Mutating a nanobody against a Hydrogenophaga Hpt protein

The target is an Hpt domain-containing protein from Hydrogenophaga: MFDPSKLELLIGPAPDAQRHVLEKLVEELRAALPAMQQACQENQWQVVQNYAHKYRGTSAVVGASSCAEVLGLLEHAIIVSETQPVPQLLASLNEAIANFEHAVIVHLQTLGALNERPDNH

The starting binder is a nanobody, numbered sequentially along its chain: QVQLVESGGGLVQPGRSLRLSCAASGYTGGFSAAAWYRQAPGKQRELVASIFSSGTTHYADSVKGRFTISRDNGKNTVYLQMNSLKPEDTAVYYCNVGFLRYWGQGTQVTVSS

Predicted complex (target, then binder):
């Protein structure tokens, strides 16, 4: 689930500006997920919580709503010391990121990025 | 300067296979997303397949089960394996990386008896 209206309100409709923000978030989430998985395996719950808190906020701001929701569930689980669901929540986060990645491509197509000529010079 | 060079296109009979390659040069990192698009004469360019650095893939319904996108982890090369080709697959195929940022020049695929 991805709400592009939040991002458009924040930085406008220009495809290049939106691509930069969205690409950076995708890269950061993809780096964060294995770090969170490793921390979970080592029962380093504060590490998992720190990642979840940081990326929940970032995801919400750009409209990556499903990522933000799962990250919120991760953060909450650790705050209340009920960490049994964390491995499944990390699997759900992986799926949410994959759906977000695809939605970014579809959204950028809609903004007219397909009208760019294949000329990278 | 980033350059994408597609190869592997050609003329083949229906039911045959082709493997497209896209080699990226002129940059120092990997891309988080890569895709193949195609454009048939008189039609809009359409997404065929995408792959992300995680290995996650997506396919257009018209190619699911027949086409496979992949990438070489050690190099900036993206592939499209196209099996069971149909005349409807005839198009210029374009490689793209960087969430629609960089495009190749295209390679022609023609499926005809």
């Amino acid at each position: 689930m991805f709400d592009p209206s939040k991002l458009e309100l924040l930085i406008g409709p220009a495809p290049d500006a939106q691509r930069h923000v969205l690409e950076k978030l995708v890269e950061e989430l993809r780096a964060a997920l294995p770090a969170m998985q490793q921390a979970c395996q080592e029962n380093q719950w504060q590490v998992v919580q720190n990642y979840a808190h940081k990326y929940r906020g970032t995801s919400a701001v750009v409209g990556a709503s499903s990522c933000a929701e799962v990250l919120g569930l991760l953060e909450h689980a650790i705050i209340v010391s009920e960490t049994q669901p964390v491995p499944q929540l990390l699997a759900s986060l992986n799926e949410a990121i994959a759906n977000f990645e695809h939605a970014v491509i579809v959204h950028l197509q809609t903004l007219g990025a397909l009208n760019e000529r294949p000329d990278n010079h | 300067q980033v350059q994408l060079v597609e190869s592997g296109g050609g003329l083949v009979q229906p039911g045959r296979s082709l493997r497209l390659s896209c080699a990226a040069s002129g940059y120092t990192g990997g891309f988080s997303a890569a895709a193949w698009y195609r454009q048939a004469p008189g039609k809009q360019r359409e997404l065929v397949a995408s792959i992300f650095s995680s290995g996650t893939t997506h396919y257009a319904d018209s190619v699911k089960g027949r086409f496979t996108i992949s990438r070489d982890n050690g190099k900036n090369t993206v592939y499209l394996q196209m099996n069971s080709l149909k005349p409807e697959d005839t198009a210029v195929y374009y490689c793209n990386v960087g969430f629609l940022r960089y495009w190749g020049q295209g390679t022609q695929v023609t499926v005809s008896s």

All structures and binding effects here come from computation rather than measurement.

What F52->N/S54->D/Y102->Q does, basically, is reduce predicted binding. In the starting binder, F52 lies against target E101 and I105, S54 hydrogen-bonds to target R30, and Y102 meets target N120. The mutant has no reliable pose, but trading two aromatic rings for smaller amides probably costs packing.

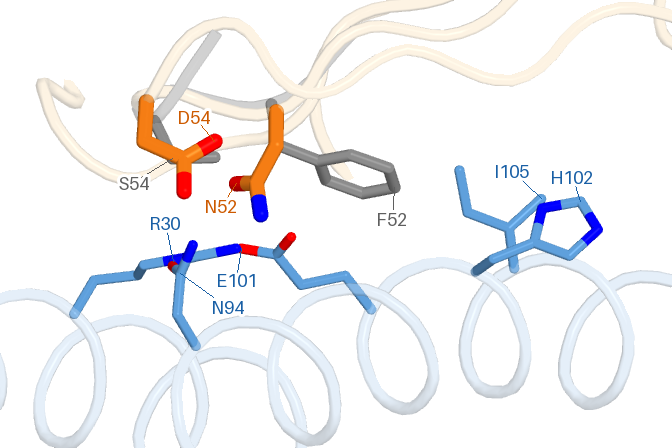
F52->N/S54->D overlaid on the earlier pose near target R30, E101 and I105, with old side chains gray, new ones orange and target residues blue. Each close-up shows one of several predicted models, with close polar atoms joined by dashes; the text goes by what most predictions agree on, which may be fewer bonds.

The predicted effect of S53->T/L100->R is much poorer target engagement than at the start. Binder S53 only grazes target R30, but L100 in CDR3 nestles against target L108, Q109 and A113. A charged arginine likely suits that largely nonpolar patch badly.

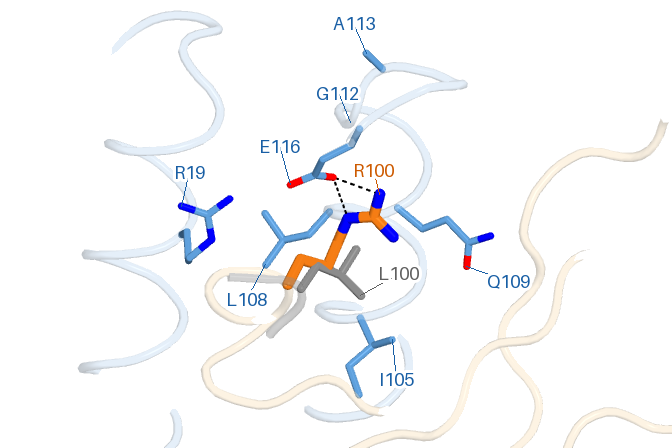
L100->R beside target L108, Q109 and A113.

S50->H/T56->K/H58->L is predicted to be strongly affinity-reducing. In CDR2, S50 skims target H102 and I105, T56 touches target A98, and H58 rests on target H102. The larger histidine and lysine may crowd this helix.

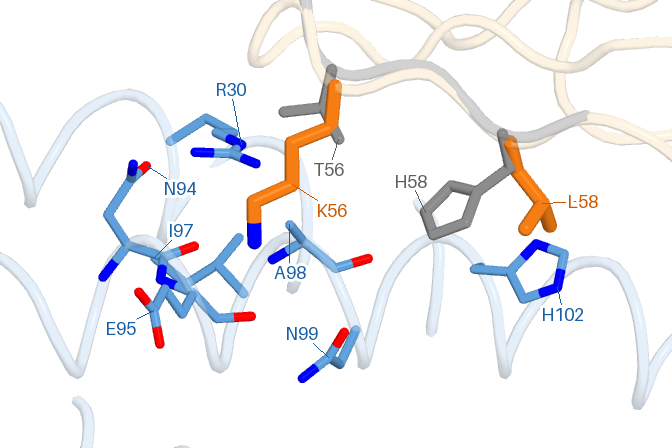
T56->K/H58->L overlaid on the earlier pose near target A98 and H102.

Predicted binding with S54->Q/L100->A worsens sharply. Glutamine may be too long to reproduce the serine's hydrogen bond to target R30, and alanine too short to cover target L108, Q109 and A113.

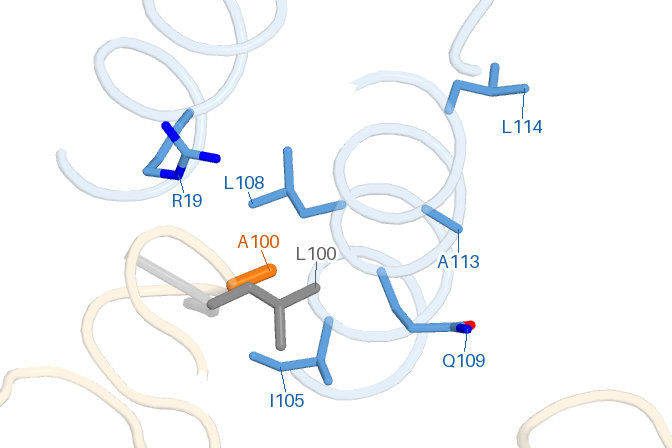
L100->A beside target L108, Q109 and A113.

In the S54->F/R101->K mutant, the binder's modelled hold is stronger. F54 gives up a hydrogen bond to target R30 but spreads across target R30, L33, P34, N94 and I97, while binder S53 gains a backbone hydrogen bond to target E101. K101 touches target R19 as the arginine did, so the ring's burial of nonpolar surface seems the likelier cause. This becomes the best design so far.

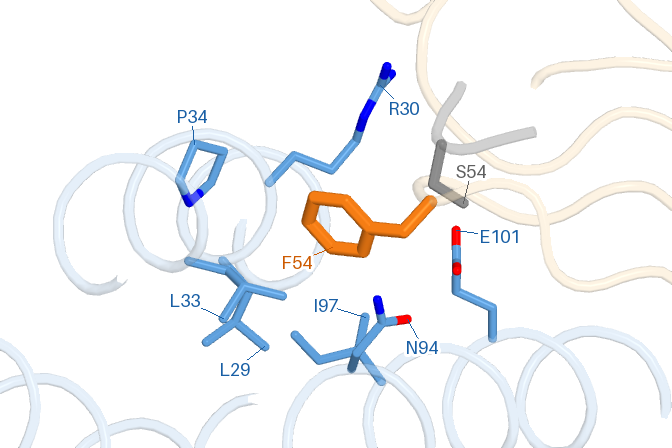
S54->F among target R30, L33, P34, N94 and I97.

What S32->R/F54->S does is cut predicted binding severely. It removes the new ring and puts arginine at a CDR1 position that only brushes target V26, E27, R30 and E101. Lost packing and crowding could both contribute.

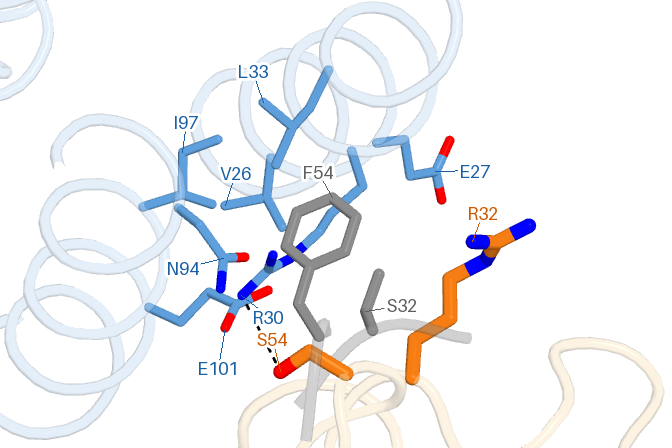
S32->R/F54->S near target V26, E27, R30 and L33.

With A33->R/S53->H, computed engagement falls far below the best design so far. Binder A33 and S53 both make backbone hydrogen bonds to target E101, and the serine's hydroxyl bonds to it too. Bulky replacements plausibly prevent such a close approach, even though arginine complements glutamate in charge.

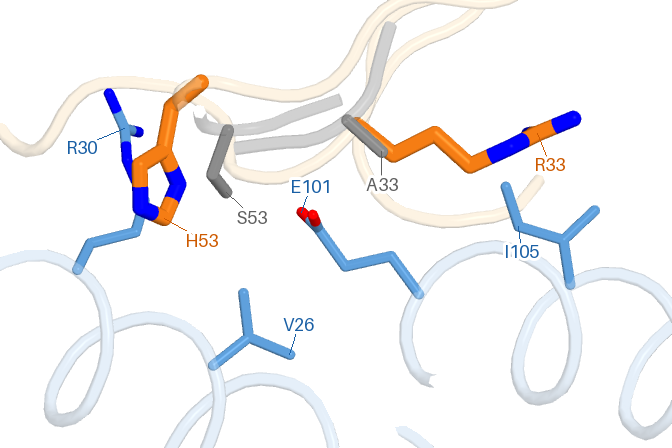
A33->R/S53->H overlaid on the earlier pose near target R30 and E101.

F31->D/F54->L comes out as strongly affinity-reducing in the prediction. Binder F31 hardly reaches target R30, so its contacts explain little. Leucine keeps position 54 hydrophobic, but may not fill the space by target L33 and I97 as a flat ring does.

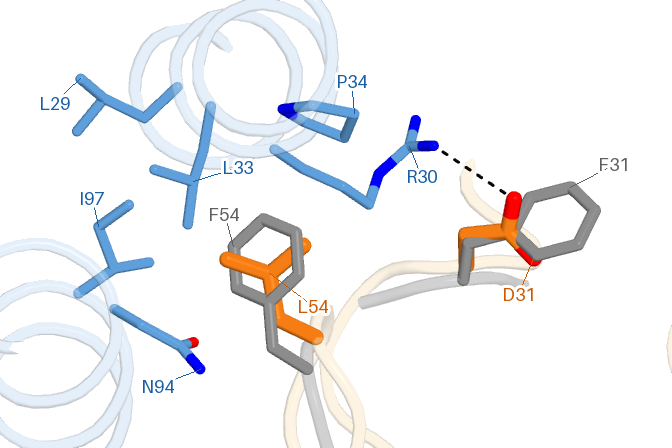
F31->D/F54->L near target R30, L33 and I97.

Modelled binding with F54->S/H58->G/L100->G worsens greatly. These mutations strip away side chains covering three target patches, around L33, H102 and L108 respectively. The glycines may also loosen the binder's backbone.

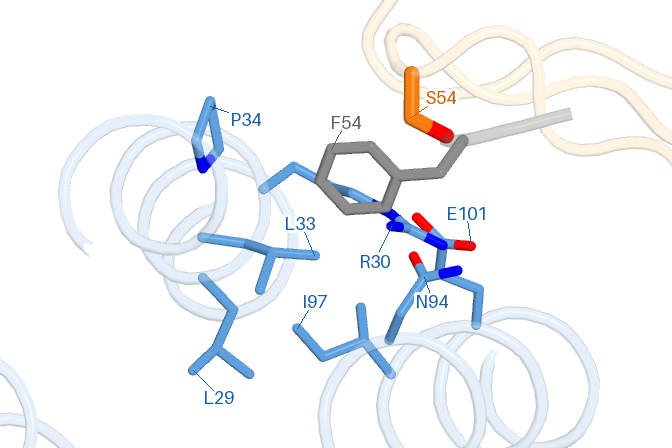
F54->S beside target R30, L33 and I97.

In the F31->Y/S32->I mutant, the predicted hold is weaker. Yet Y31 gains a backbone hydrogen bond to target R30, and I32 reaches target E23, V26 and E27. These added contacts do not explain the loss, though placing a greasy side chain against two glutamates may carry a cost.

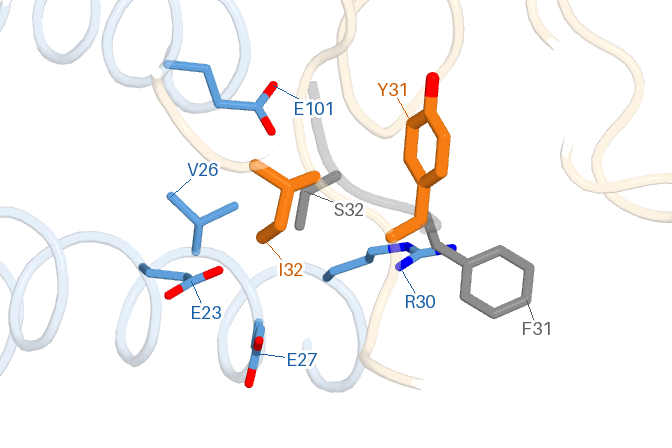
F31->Y/S32->I near target E23, V26, E27 and R30.

What F52->W/F54->L does is lower predicted binding by a wide margin. Binder F52 now sits against target A98, E101 and H102, where tryptophan may be too large. Leucine again replaces the ring facing target L33 and I97, so either change could be responsible.

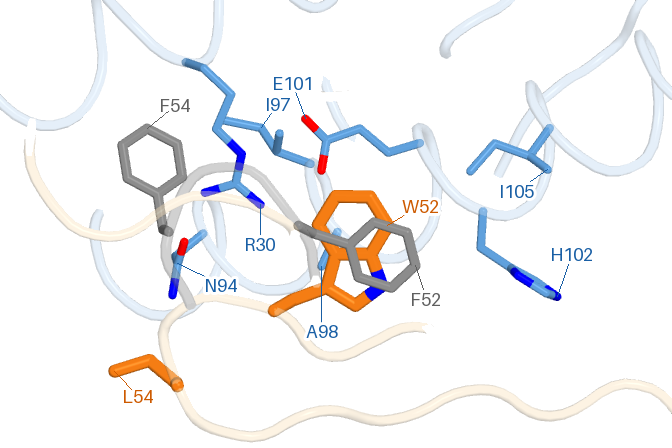
F52->W/F54->L near target I97, A98, E101 and H102.

The expected effect of F54->S/T56->S/L100->G is greatly reduced engagement. The binder loses its ring by target L33, a methyl group near target A98 and its leucine by target L108, probably leaving too little nonpolar contact.

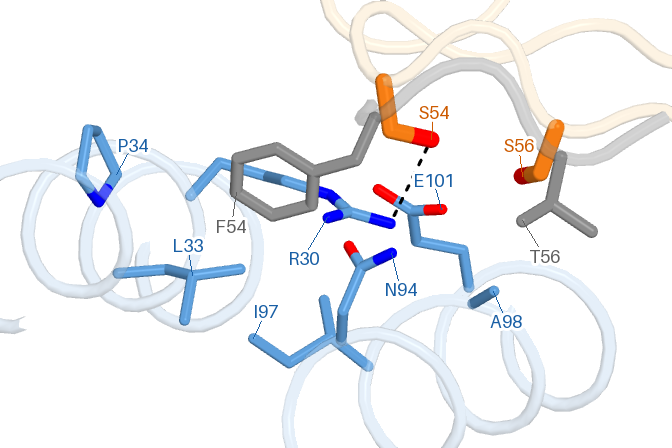
F54->S/T56->S near target R30, L33 and A98.

F54->S/G98->R is predicted to be affinity-enhancing. S54 trades the ring's broad contact for its original hydrogen bond to target R30. In CDR3, where glycine scarcely met the target, R98 forms a salt bridge with target E23, and binder S32 gains a hydrogen bond to that same glutamate. Since the earlier mutants carrying F54->S all fared badly, arginine is the likely source of the gain. Both mutations carry forward, alongside K101.

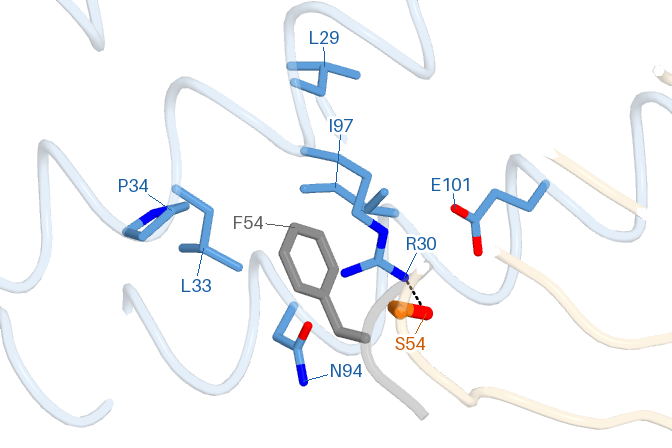
F54->S beside target R30, P34 and N94.

Predicted binding with F52->Y/S54->F/T56->N improves. Y52 keeps an aromatic ring against the helix and adds a hydrogen bond to target H102, F54 again covers the patch around target L33 and I97, and N56 stays against target A98. Binder S53 regains its backbone bond to target E101, although binder S32 loses its bond to target E23. The two rings plausibly share the credit, and this becomes the best design so far.

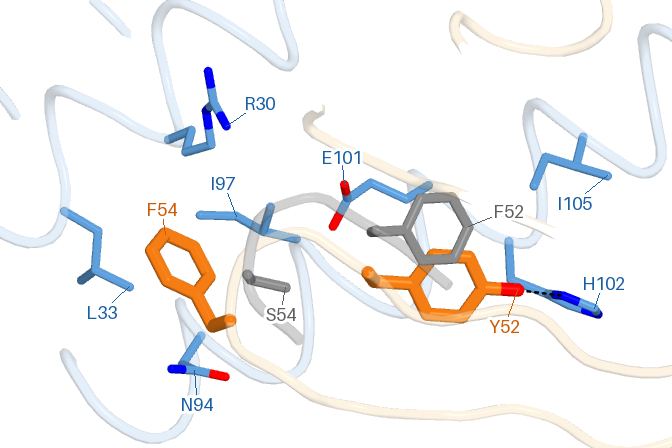
F52->Y/S54->F near target L33, I97, E101 and H102.

In the S32->E/S53->G mutant, the computed hold is far weaker. Glycine lacks the hydroxyl that bonds to target E101, and the new glutamate may be repelled by target E27 and E101.

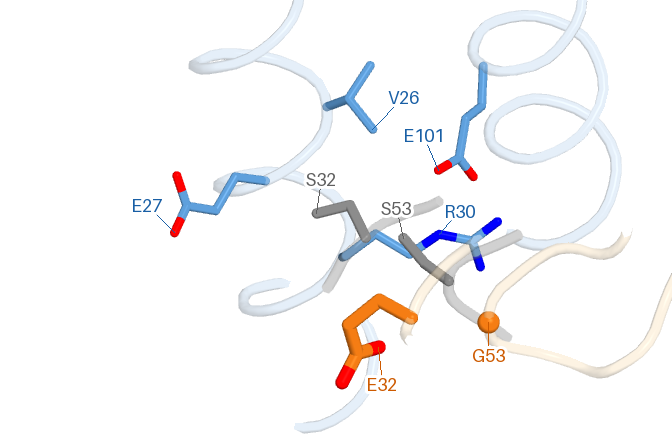
S32->E/S53->G near target V26, E27, R30 and E101.

What Y27->H/Y52->L/Y102->R does is weaken predicted binding drastically. Binder Y27 is only in glancing contact with target E27, so the other changes seem likelier causes. Leucine cannot make the tyrosine's hydrogen bond to target H102, and arginine replaces the ring resting on target N120.

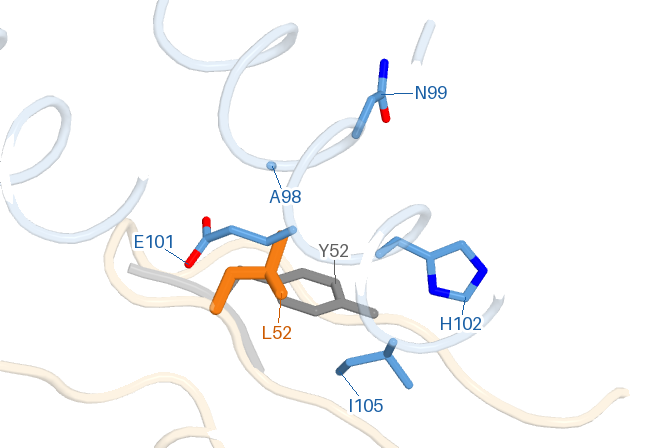
Y52->L overlaid on the earlier pose near target A98, E101 and H102.

With S53->A/N56->Y, modelled engagement is much lower than in the best design so far. Alanine removes the hydroxyl directed at target E101, while tyrosine may be too bulky beside target A98. Without a dependable pose, both explanations are tentative.

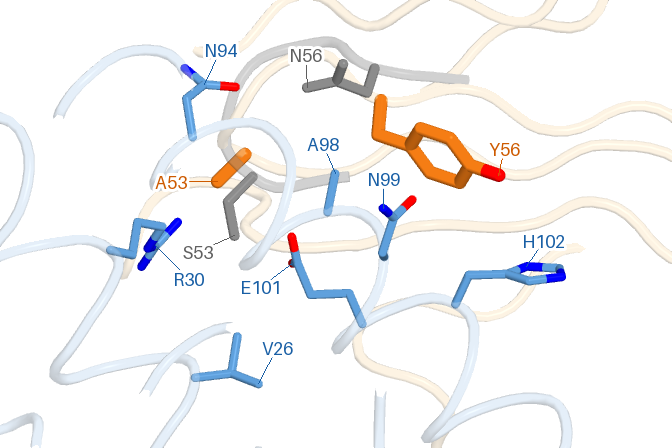
S53->A/N56->Y overlaid on the earlier pose near target R30, A98 and E101.

The best design overall carries F52->Y/S54->F/T56->N/G98->R/R101->K and is predicted to bind far better than the start, with a confidently modelled interface.

Its sequence is: QVQLVESGGGLVQPGRSLRLSCAASGYTGGFSAAAWYRQAPGKQRELVASIYSFGNTHYADSVKGRFTISRDNGKNTVYLQMNSLKPEDTAVYYCNVRFLKYWGQGTQVTVSS

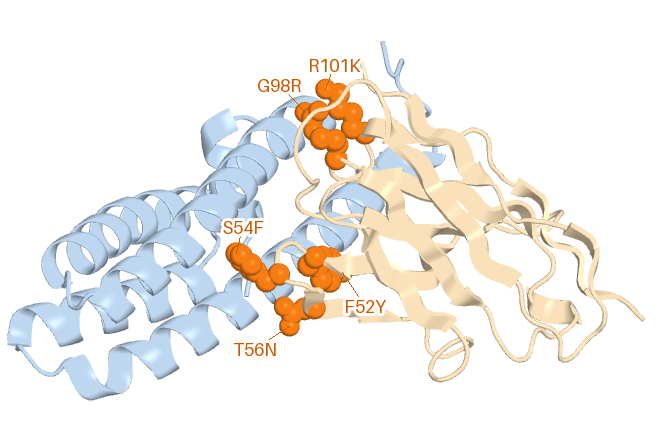
The final complex, with the target pale blue, the binder pale orange and side chains that differ from the start as orange spheres.

Against this target, the predictions favor an aromatic CDR2: tyrosine at 52 to hydrogen-bond with target H102, and phenylalanine at 54 to cover target L33, P34 and I97, though serine is workable there. Between them, they favor S53 for its bonds to target E101, with a modest side chain at 56 and histidine at 58 along the same helix.

In CDR3, they favor arginine at 98 to pair with target E23, and hydrophobic L100 against target L108 and A113. Binder F99, never varied, lies across target V26, V104 and I105, while framework Y37 and W103 extend the interface to target Q109, L114 and N120.

The predictions argue against bulky or charged residues at binder positions 32 and 33, leucine at 54, losing or enlarging the ring at 52, and replacing S53 or L100. Every mutant combines several changes, so these preferences are inferred from patterns, with no single mutation tested alone.